# Edits to an antibody Fv against a Bacteroidota ferredoxin-type protein

The target is a 2Fe-2S ferredoxin-type domain-containing protein from Bacteroidota, or possibly one domain of it.

Target sequence: MPSDKSNIPLTLVYKGEYYPIRTYVNEYCSLMTLVSNRLAIPGFGLCCGMGSCGTCMVMMGSKHSSISRPVLACDIQVDDELSNTQINIPETRY

Starting Fv, numbered sequentially along each chain: VH: EVTLKESGPALVKPTQTLTLTCTFSGFEFTNPELSLGWIRQPPGKALEWLANIYSDDDKRYNPSLKNRLTISKDTSKNQVVLTMTNMDPVDTATYYCARTYYSAVDVWGQGTMVTVSS VL: DIQMTQSPSSLSASVGDRVTITCLASEDFWLAFAWYQQKPGKAPKLLIYAADILESGVPSRFSGSGSGTDYTLTISSLQPEDFATYYCQQKVSGIATFGGGTKVEIK

The predicted pose of the binder on its target:
Amino acid sequence: MPSDKSNIPLTLVYKGEYYPIRTYVNEYCSLMTLVSNRLAIPGFGLCCGMGSCGTCMVMMGSKHSSISRPVLACDIQVDDELSNTQINIPETRY
Amino acid sequence: EVTLKESGPALVKPTQTLTLTCTFSGFEFTNPELSLGWIRQPPGKALEWLANIYSDDDKRYNPSLKNRLTISKDTSKNQVVLTMTNMDPVDTATYYCARTYYSAVDVWGQGTMVTVSS
Amino acid sequence: DIQMTQSPSSLSASVGDRVTITCLASEDFWLAFAWYQQKPGKAPKLLIYAADILESGVPSRFSGSGSGTDYTLTISSLQPEDFATYYCQQKVSGIATFGGGTKVEIK
């Protein structure tokens, strides 16, 4: 079943809700595509091909740490470094 | 001070539809990380979550009851409304309005007892 | 579907005792885990959120912990006002589930 490949656990956080998910290396071409595929978030990633886009910005941290950093989800590869990360996605008005 | 107050009938006959209103005050329901909703507790039994509604009108329902539940809001009146169809004596419970922030219920209403009997 | 197994269903203890209540969650996701206290005739009250963070105004004798799917609430020195029923709760993808409750009786 799908879990044989899905060895990378991470958590998406949106509107104060926690969405634990599993993925595998290169299931999506970027974290942006992963988020867009797993959640329906209005306006996320809309202008991310223009080089000045904030619509794919997320806060990336670890599962057990309050320390997080802003990243552009389109610049983040889907690989083992996502394991046990928490991705906080701001509400984007559309 | 944040408050939630439930109102609705104390007695409902089997098969009727229950409508409960929660009037909230002390905060603006605009923060996307907040949700308002309903939790019930039959006498002497455990808590059971029913439904939540978010400021953007997104909704979540207890999967075992989703065909019987409708949640809505009227932000101009600071109200959240729960409708539960086809009431049965097993639905006799205290119904609480609840505010949730990051998966935890941080504010509870006083609760309103609803009895379902013929 | 999230299932929560809370144990024990009831216990009796003396003032000053250490009391431990356990919940077995279906998911290893401590950030969405909370504990509530309910006194007879009253609404529940949030004690602990994110598995181990005390809500404002909660006495320090209460503590929470989680390891994998096992979550515990500990009262380090039971006081008379701690007579109550305690509930755990987990929320995943917007769906909330409560444990069956633990009634704590003071001897």

All structures and effects come from computational prediction, and none has been confirmed by experiment.

1. Heavy P32L, in CDR-H1, is predicted to be deleterious. Heavy Pro32 rests against target Glu91 in the starting design. The mutant cannot be placed reliably on the target, so no contact explains the loss. The starting design remains the parent sequence.

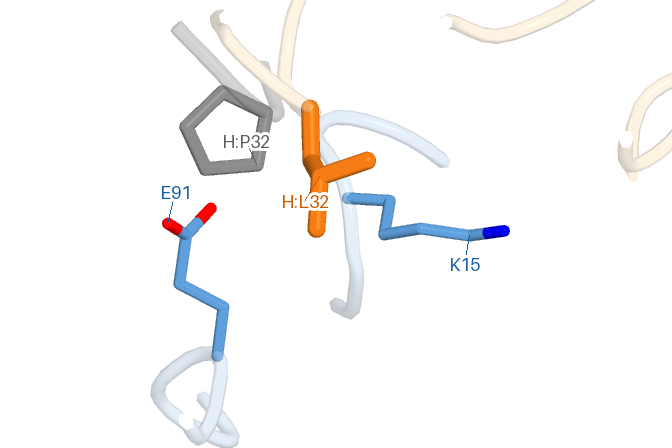
Heavy P32L near target Lys15 and Glu91, with the old side chain in gray, the new one in orange and target residues in blue. In every panel, a dashed line is a polar contact in that particular model; some don't hold up in repeat predictions, and the text doesn't count them.

2. Heavy E33D, D56H and S103H, one in each heavy CDR, together give a large predicted loss. In the parent sequence, heavy Glu33 lies against target Lys15 and Gly16, heavy Asp56 forms a salt bridge with that lysine, and heavy Ser103 touches target Tyr18. Removing the carboxylate at heavy 56 is a plausible cause, but the mutant's binding mode is uncertain and the edits cannot be separated. None is kept.

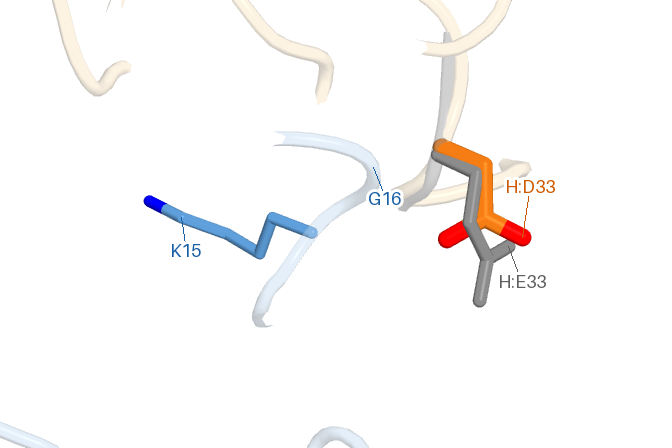
Heavy E33D near target Lys15 and Gly16, with the mutant superimposed on the pose of the parent sequence.

3. With heavy Y54H, in CDR-H2, predicted affinity increases. Both tyrosine and histidine lie against target Glu17 and hydrogen-bond to it, but histidine also bonds to the backbone of target Lys15. The smaller ring, with its two nitrogens, may fit this polar site better. Although light Phe29 loses contact with target Thr11 and Tyr18, the mutant becomes the parent sequence.

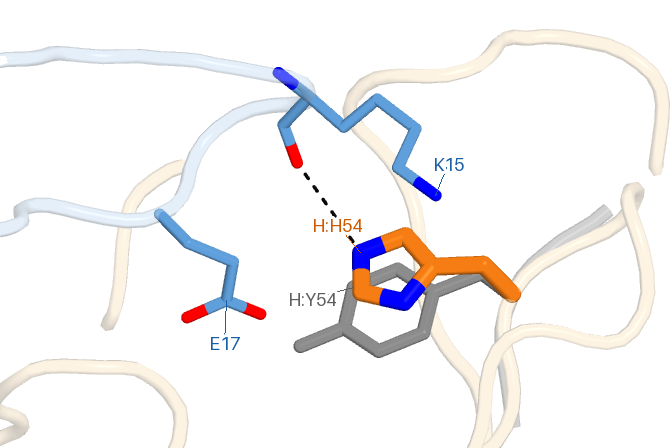
Heavy Y54H beside target Lys15 and Glu17.

4. Light S93F, in CDR-L3, is predicted to be beneficial. Serine makes a main-chain hydrogen bond with the backbone of target Tyr18 and touches target Tyr19. Phenylalanine keeps both interactions and extends to target Pro20, probably burying more of this strand's nonpolar surface. The edit is carried forward.

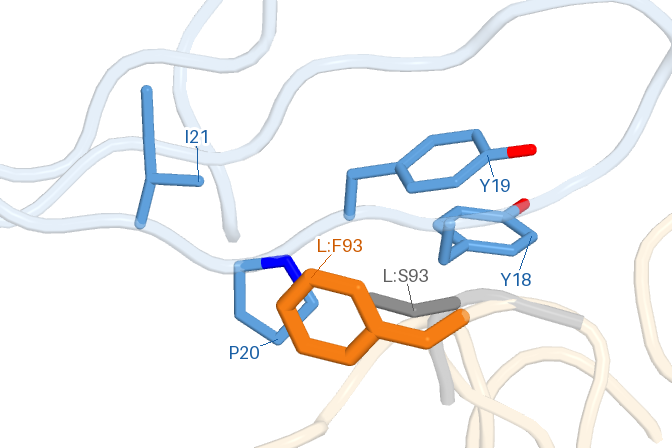
Light S93F along target Tyr18, Tyr19, Pro20 and Ile21.

5. Light L31D, in CDR-L1, is predicted to be neutral. Leucine contacts target Tyr18 and Lys63, whereas aspartate reaches only the tyrosine and forms no salt bridge with the lysine. Leucine's contact with that lysine therefore appears to contribute little. The parent sequence is unchanged.

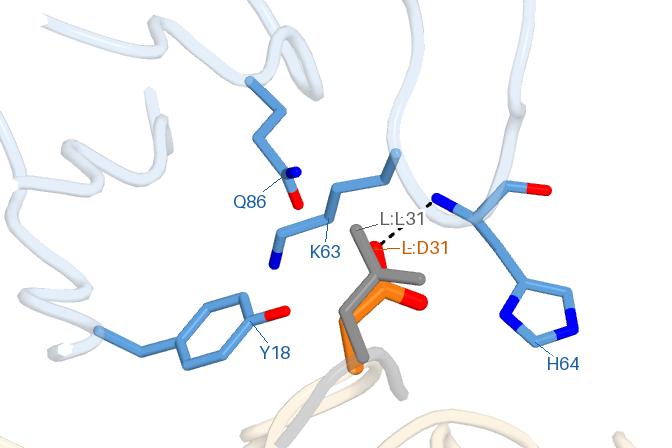
Light L31D among target Tyr18, Lys63, His64 and Gln86.

6. Heavy P32L, now in a background containing heavy His54 and light Phe93, leaves predicted affinity about the same. Leucine retains proline's contact with target Glu91 and adds target Lys15, while heavy Glu33 parts from target Gly16. The contrast with mutant 1 suggests that this edit's effect depends on the rest of the interface. It is not adopted here.

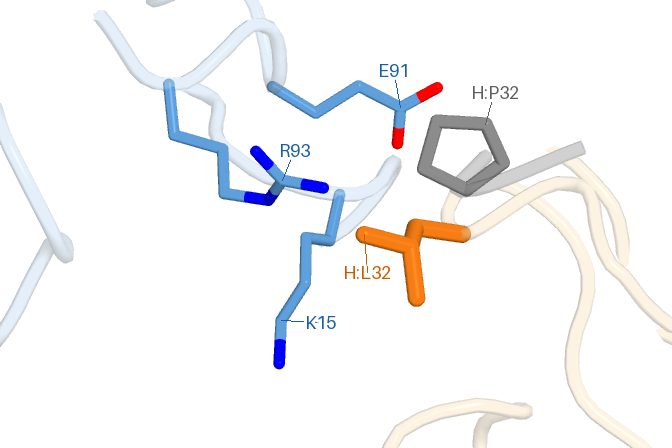
Heavy P32L with target Lys15, Glu91 and Arg93.

7. Heavy D56W, in CDR-H2, sharply decreases predicted affinity. Aspartate sits against target Lys15 and pairs with its charge, despite the nearby negative charge of target Glu91. The mutant has no dependable modelled position on the target. Tryptophan cannot form the salt bridge, and its bulk may also crowd the site. Aspartate stays.

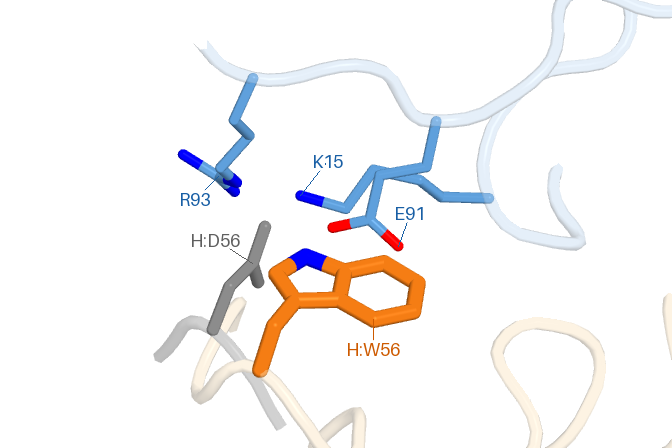
Heavy D56W near target Lys15, Glu91 and Arg93.

8. The light F93I mutant ranks far lower than the parent sequence. Isoleucine preserves the main-chain bond to target Tyr18 and the contact with target Tyr19, but, like serine, it misses target Pro20. Hydrophobicity alone seems insufficient, and the reach and flat face of the ring probably matter. Phenylalanine is retained.

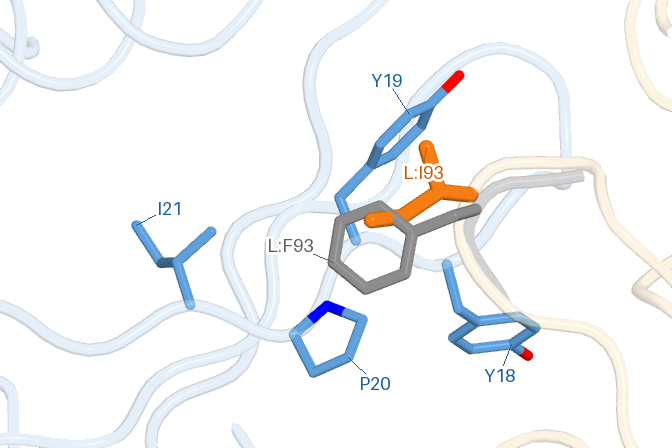
Light F93I beside target Tyr18, Tyr19, Pro20 and Ile21.

9. Light G94P, in CDR-L3, brings a predicted loss. Glycine only grazes target Glu17, and proline makes no consistent contact. Elsewhere, light Phe93 leaves target Pro20 and heavy Asp56 no longer lies against target Lys15. Light Asp28 trades its salbridge-forming position for simple contact with target Lys63 and His64, while light Leu31 gains a backbone hydrogen bond to target Tyr18. Proline may reshape the loop and shift the wider interface. The edit is dropped.

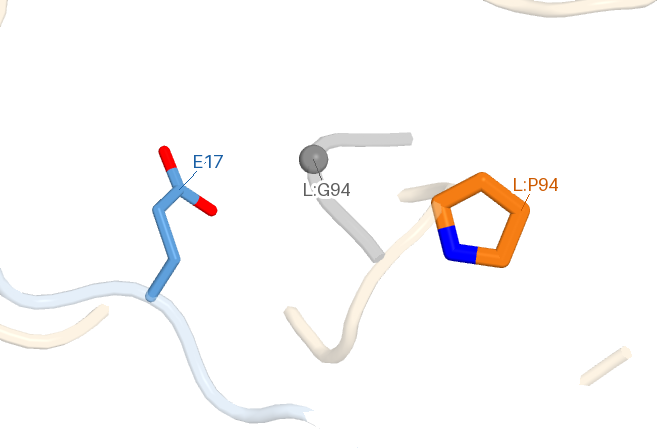
Light G94P near target Glu17.

10. Light G94Y is predicted to be strongly deleterious. Tyrosine, like glycine, scarcely reaches target Glu17. Heavy Arg60 loses its hydrogen bond to target Tyr19, while heavy His54 recovers the bond to the target Lys15 backbone, absent from the current parent model. These changes hardly explain so large a loss, but together with mutant 9 they suggest that the loop needs glycine's small size or flexibility. Glycine stays.

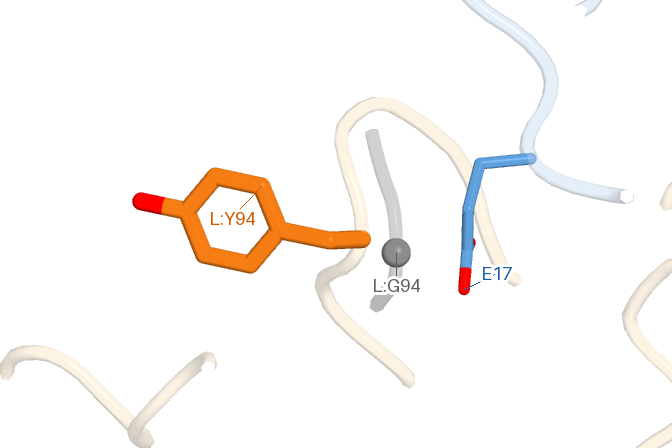
Light G94Y near target Glu17.

11. Light L31Y produces no appreciable change in predicted affinity. Tyrosine keeps leucine's contacts with target Tyr18 and Lys63, and it also touches and hydrogen-bonds to target Thr11. The added interactions bring no evident benefit, and with mutant 5 this points to a tolerant position. The parent sequence keeps leucine.

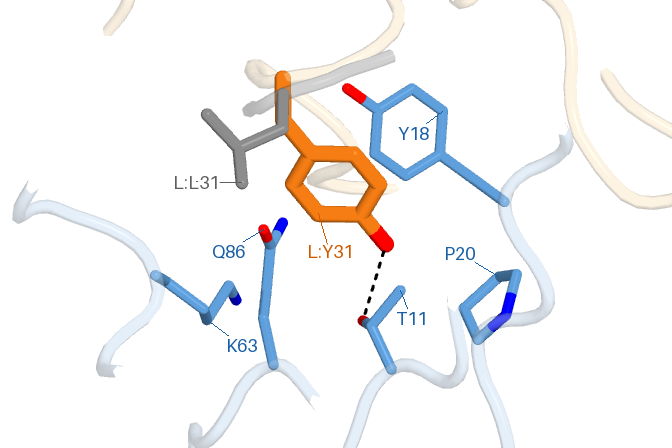
Light L31Y among target Thr11, Tyr18, Pro20, Lys63 and Gln86.

12. The reversion heavy H54Y ranks lower. Tyrosine still lies against target Glu17 and hydrogen-bonds to it, but lacks the contact that histidine makes with target Lys15. This agrees with mutant 3, although the way histidine meets that lysine varies between models. Histidine is retained.

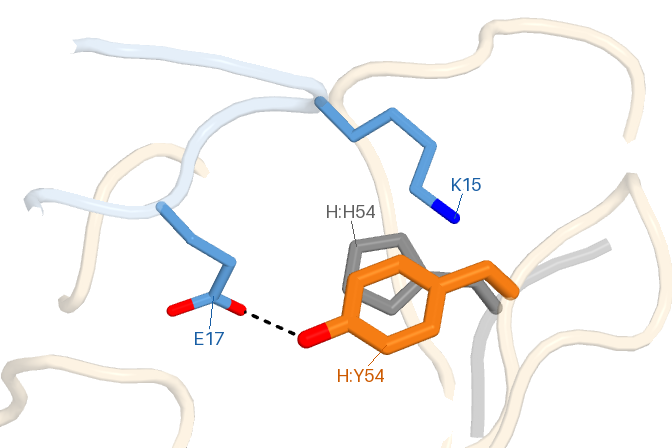
Heavy H54Y beside target Lys15 and Glu17.

13. Combining light D28E in CDR-L1 with light V92L and F93M in CDR-L3 greatly decreases predicted affinity. Light Glu28 keeps aspartate's charge but loses its salt bridge with target Lys63. Light Leu92 contacts target Pro20 as valine does. Light Met93 holds on to target Tyr18 and Tyr19 but misses the proline, which light Phe29 also leaves for target Thr11, Tyr18 and Lys63. The missing ring recalls mutant 8, though no single edit can be blamed. All three are discarded.

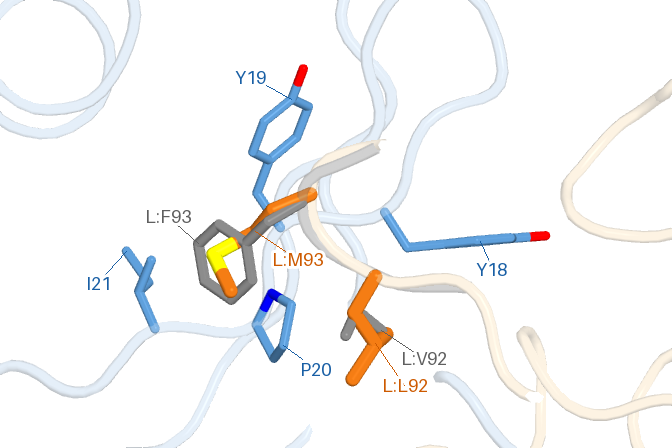
Light F93M and V92L along target Tyr18, Tyr19, Pro20 and Ile21.

14. Heavy S103N with light W30P and L31E gives a large predicted loss. Heavy Asn103 touches target Tyr18 as serine does. In CDR-L1, light Pro30 gives up tryptophan's contact with target His64, and light Glu31 keeps target Lys63 but loses target Tyr18. The salt bridge from light Asp28 also disappears, and contacts shift around light Phe29 and target Lys15. A disturbed CDR-L1 is a plausible cause, but the individual effects are unresolved. The parent sequence stands.

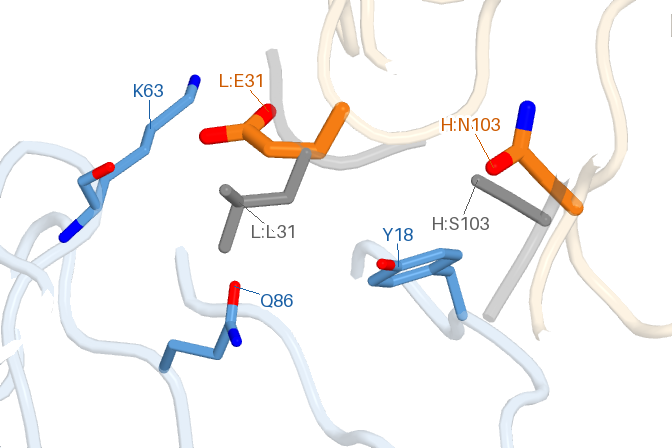
Light L31E and heavy S103N with target Tyr18, Lys63 and Gln86.

15. Heavy P32L with light F29L and L31H gives a predicted gain. Heavy Leu32 again adds target Lys15 to its contact with target Glu91. Light Leu29 loses phenylalanine's contact with target Pro20, while light His31 stays against target Tyr18 and hydrogen-bonds to the backbone of target Lys63. Light Trp30 moves from target His64 onto target Pro9 and Leu10, and packing against target Lys15 passes from heavy Asp56 to heavy Asp58. The new hydrogen bond and the tryptophan's more nonpolar surroundings may both help, but no edit can be credited alone. All three are kept.

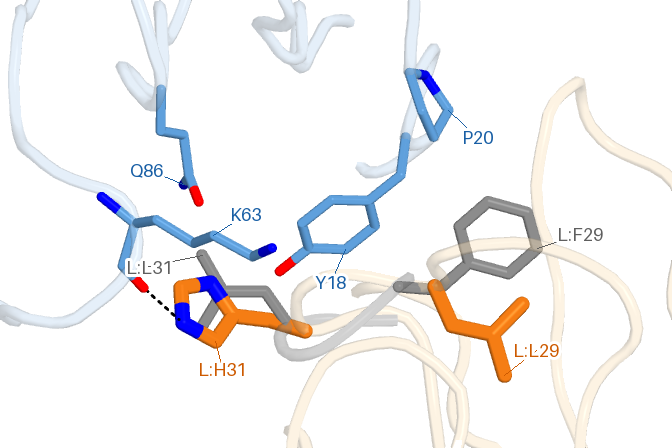
Light L31H and F29L among target Tyr18, Pro20, Lys63 and Gln86.

Mutant 15 is the best design overall. It carries heavy P32L and Y54H with light F29L, L31H and S93F, ranks far higher than the starting design, and has a confidently predicted interface.

Final sequence: VH: EVTLKESGPALVKPTQTLTLTCTFSGFEFTNLELSLGWIRQPPGKALEWLANIHSDDDKRYNPSLKNRLTISKDTSKNQVVLTMTNMDPVDTATYYCARTYYSAVDVWGQGTMVTVSS VL: DIQMTQSPSSLSASVGDRVTITCLASEDLWHAFAWYQQKPGKAPKLLIYAADILESGVPSRFSGSGSGTDYTLTISSLQPEDFATYYCQQKVFGIATFGGGTKVEIK

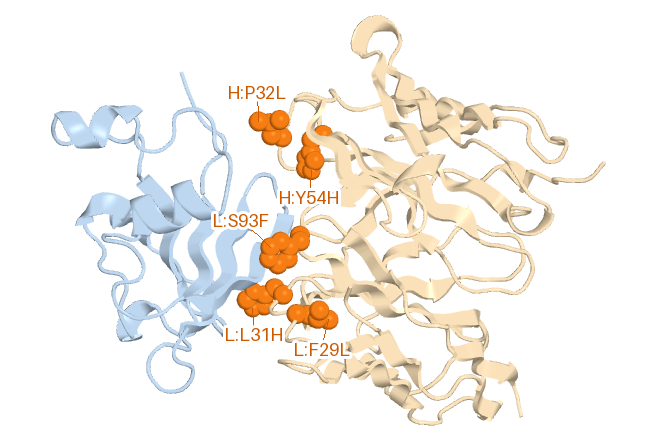
The final complex, with the target in pale blue, the binder in pale orange and side chains that differ from the start as orange spheres.

The predictions favor a binder that follows the target segment from Lys15 to Ile21, with polar groups at one end and nonpolar packing at the other. At the polar end, heavy Asp56 and Asp58 form salt bridges with target Lys15, and both mutants lacking heavy Asp56 rank far lower. Target Glu17 pairs with light Lys91 and hydrogen-bonds to heavy 54, where histidine is preferred to tyrosine. At the nonpolar end, the favored arrangement is phenylalanine at light 93, bonded through its backbone to target Tyr18 and covering target Tyr19 to Ile21, followed by glycine at light 94.

In the final model, heavy Tyr102 lies against target Tyr18, heavy Arg60 bonds to target Tyr19, light Asp28 pairs with target Lys63 and light Trp30 covers a broad neighboring patch, although none of these is tested alone. Light 31 accepts varied side chains. Histidine there, like leucine at light 29 and heavy 32, is supported only as part of a combination.

The predictions argue against removing the acid at heavy 56, replacing the ring at light 93 with a small or aliphatic side chain, and putting proline or a bulky residue at light 94.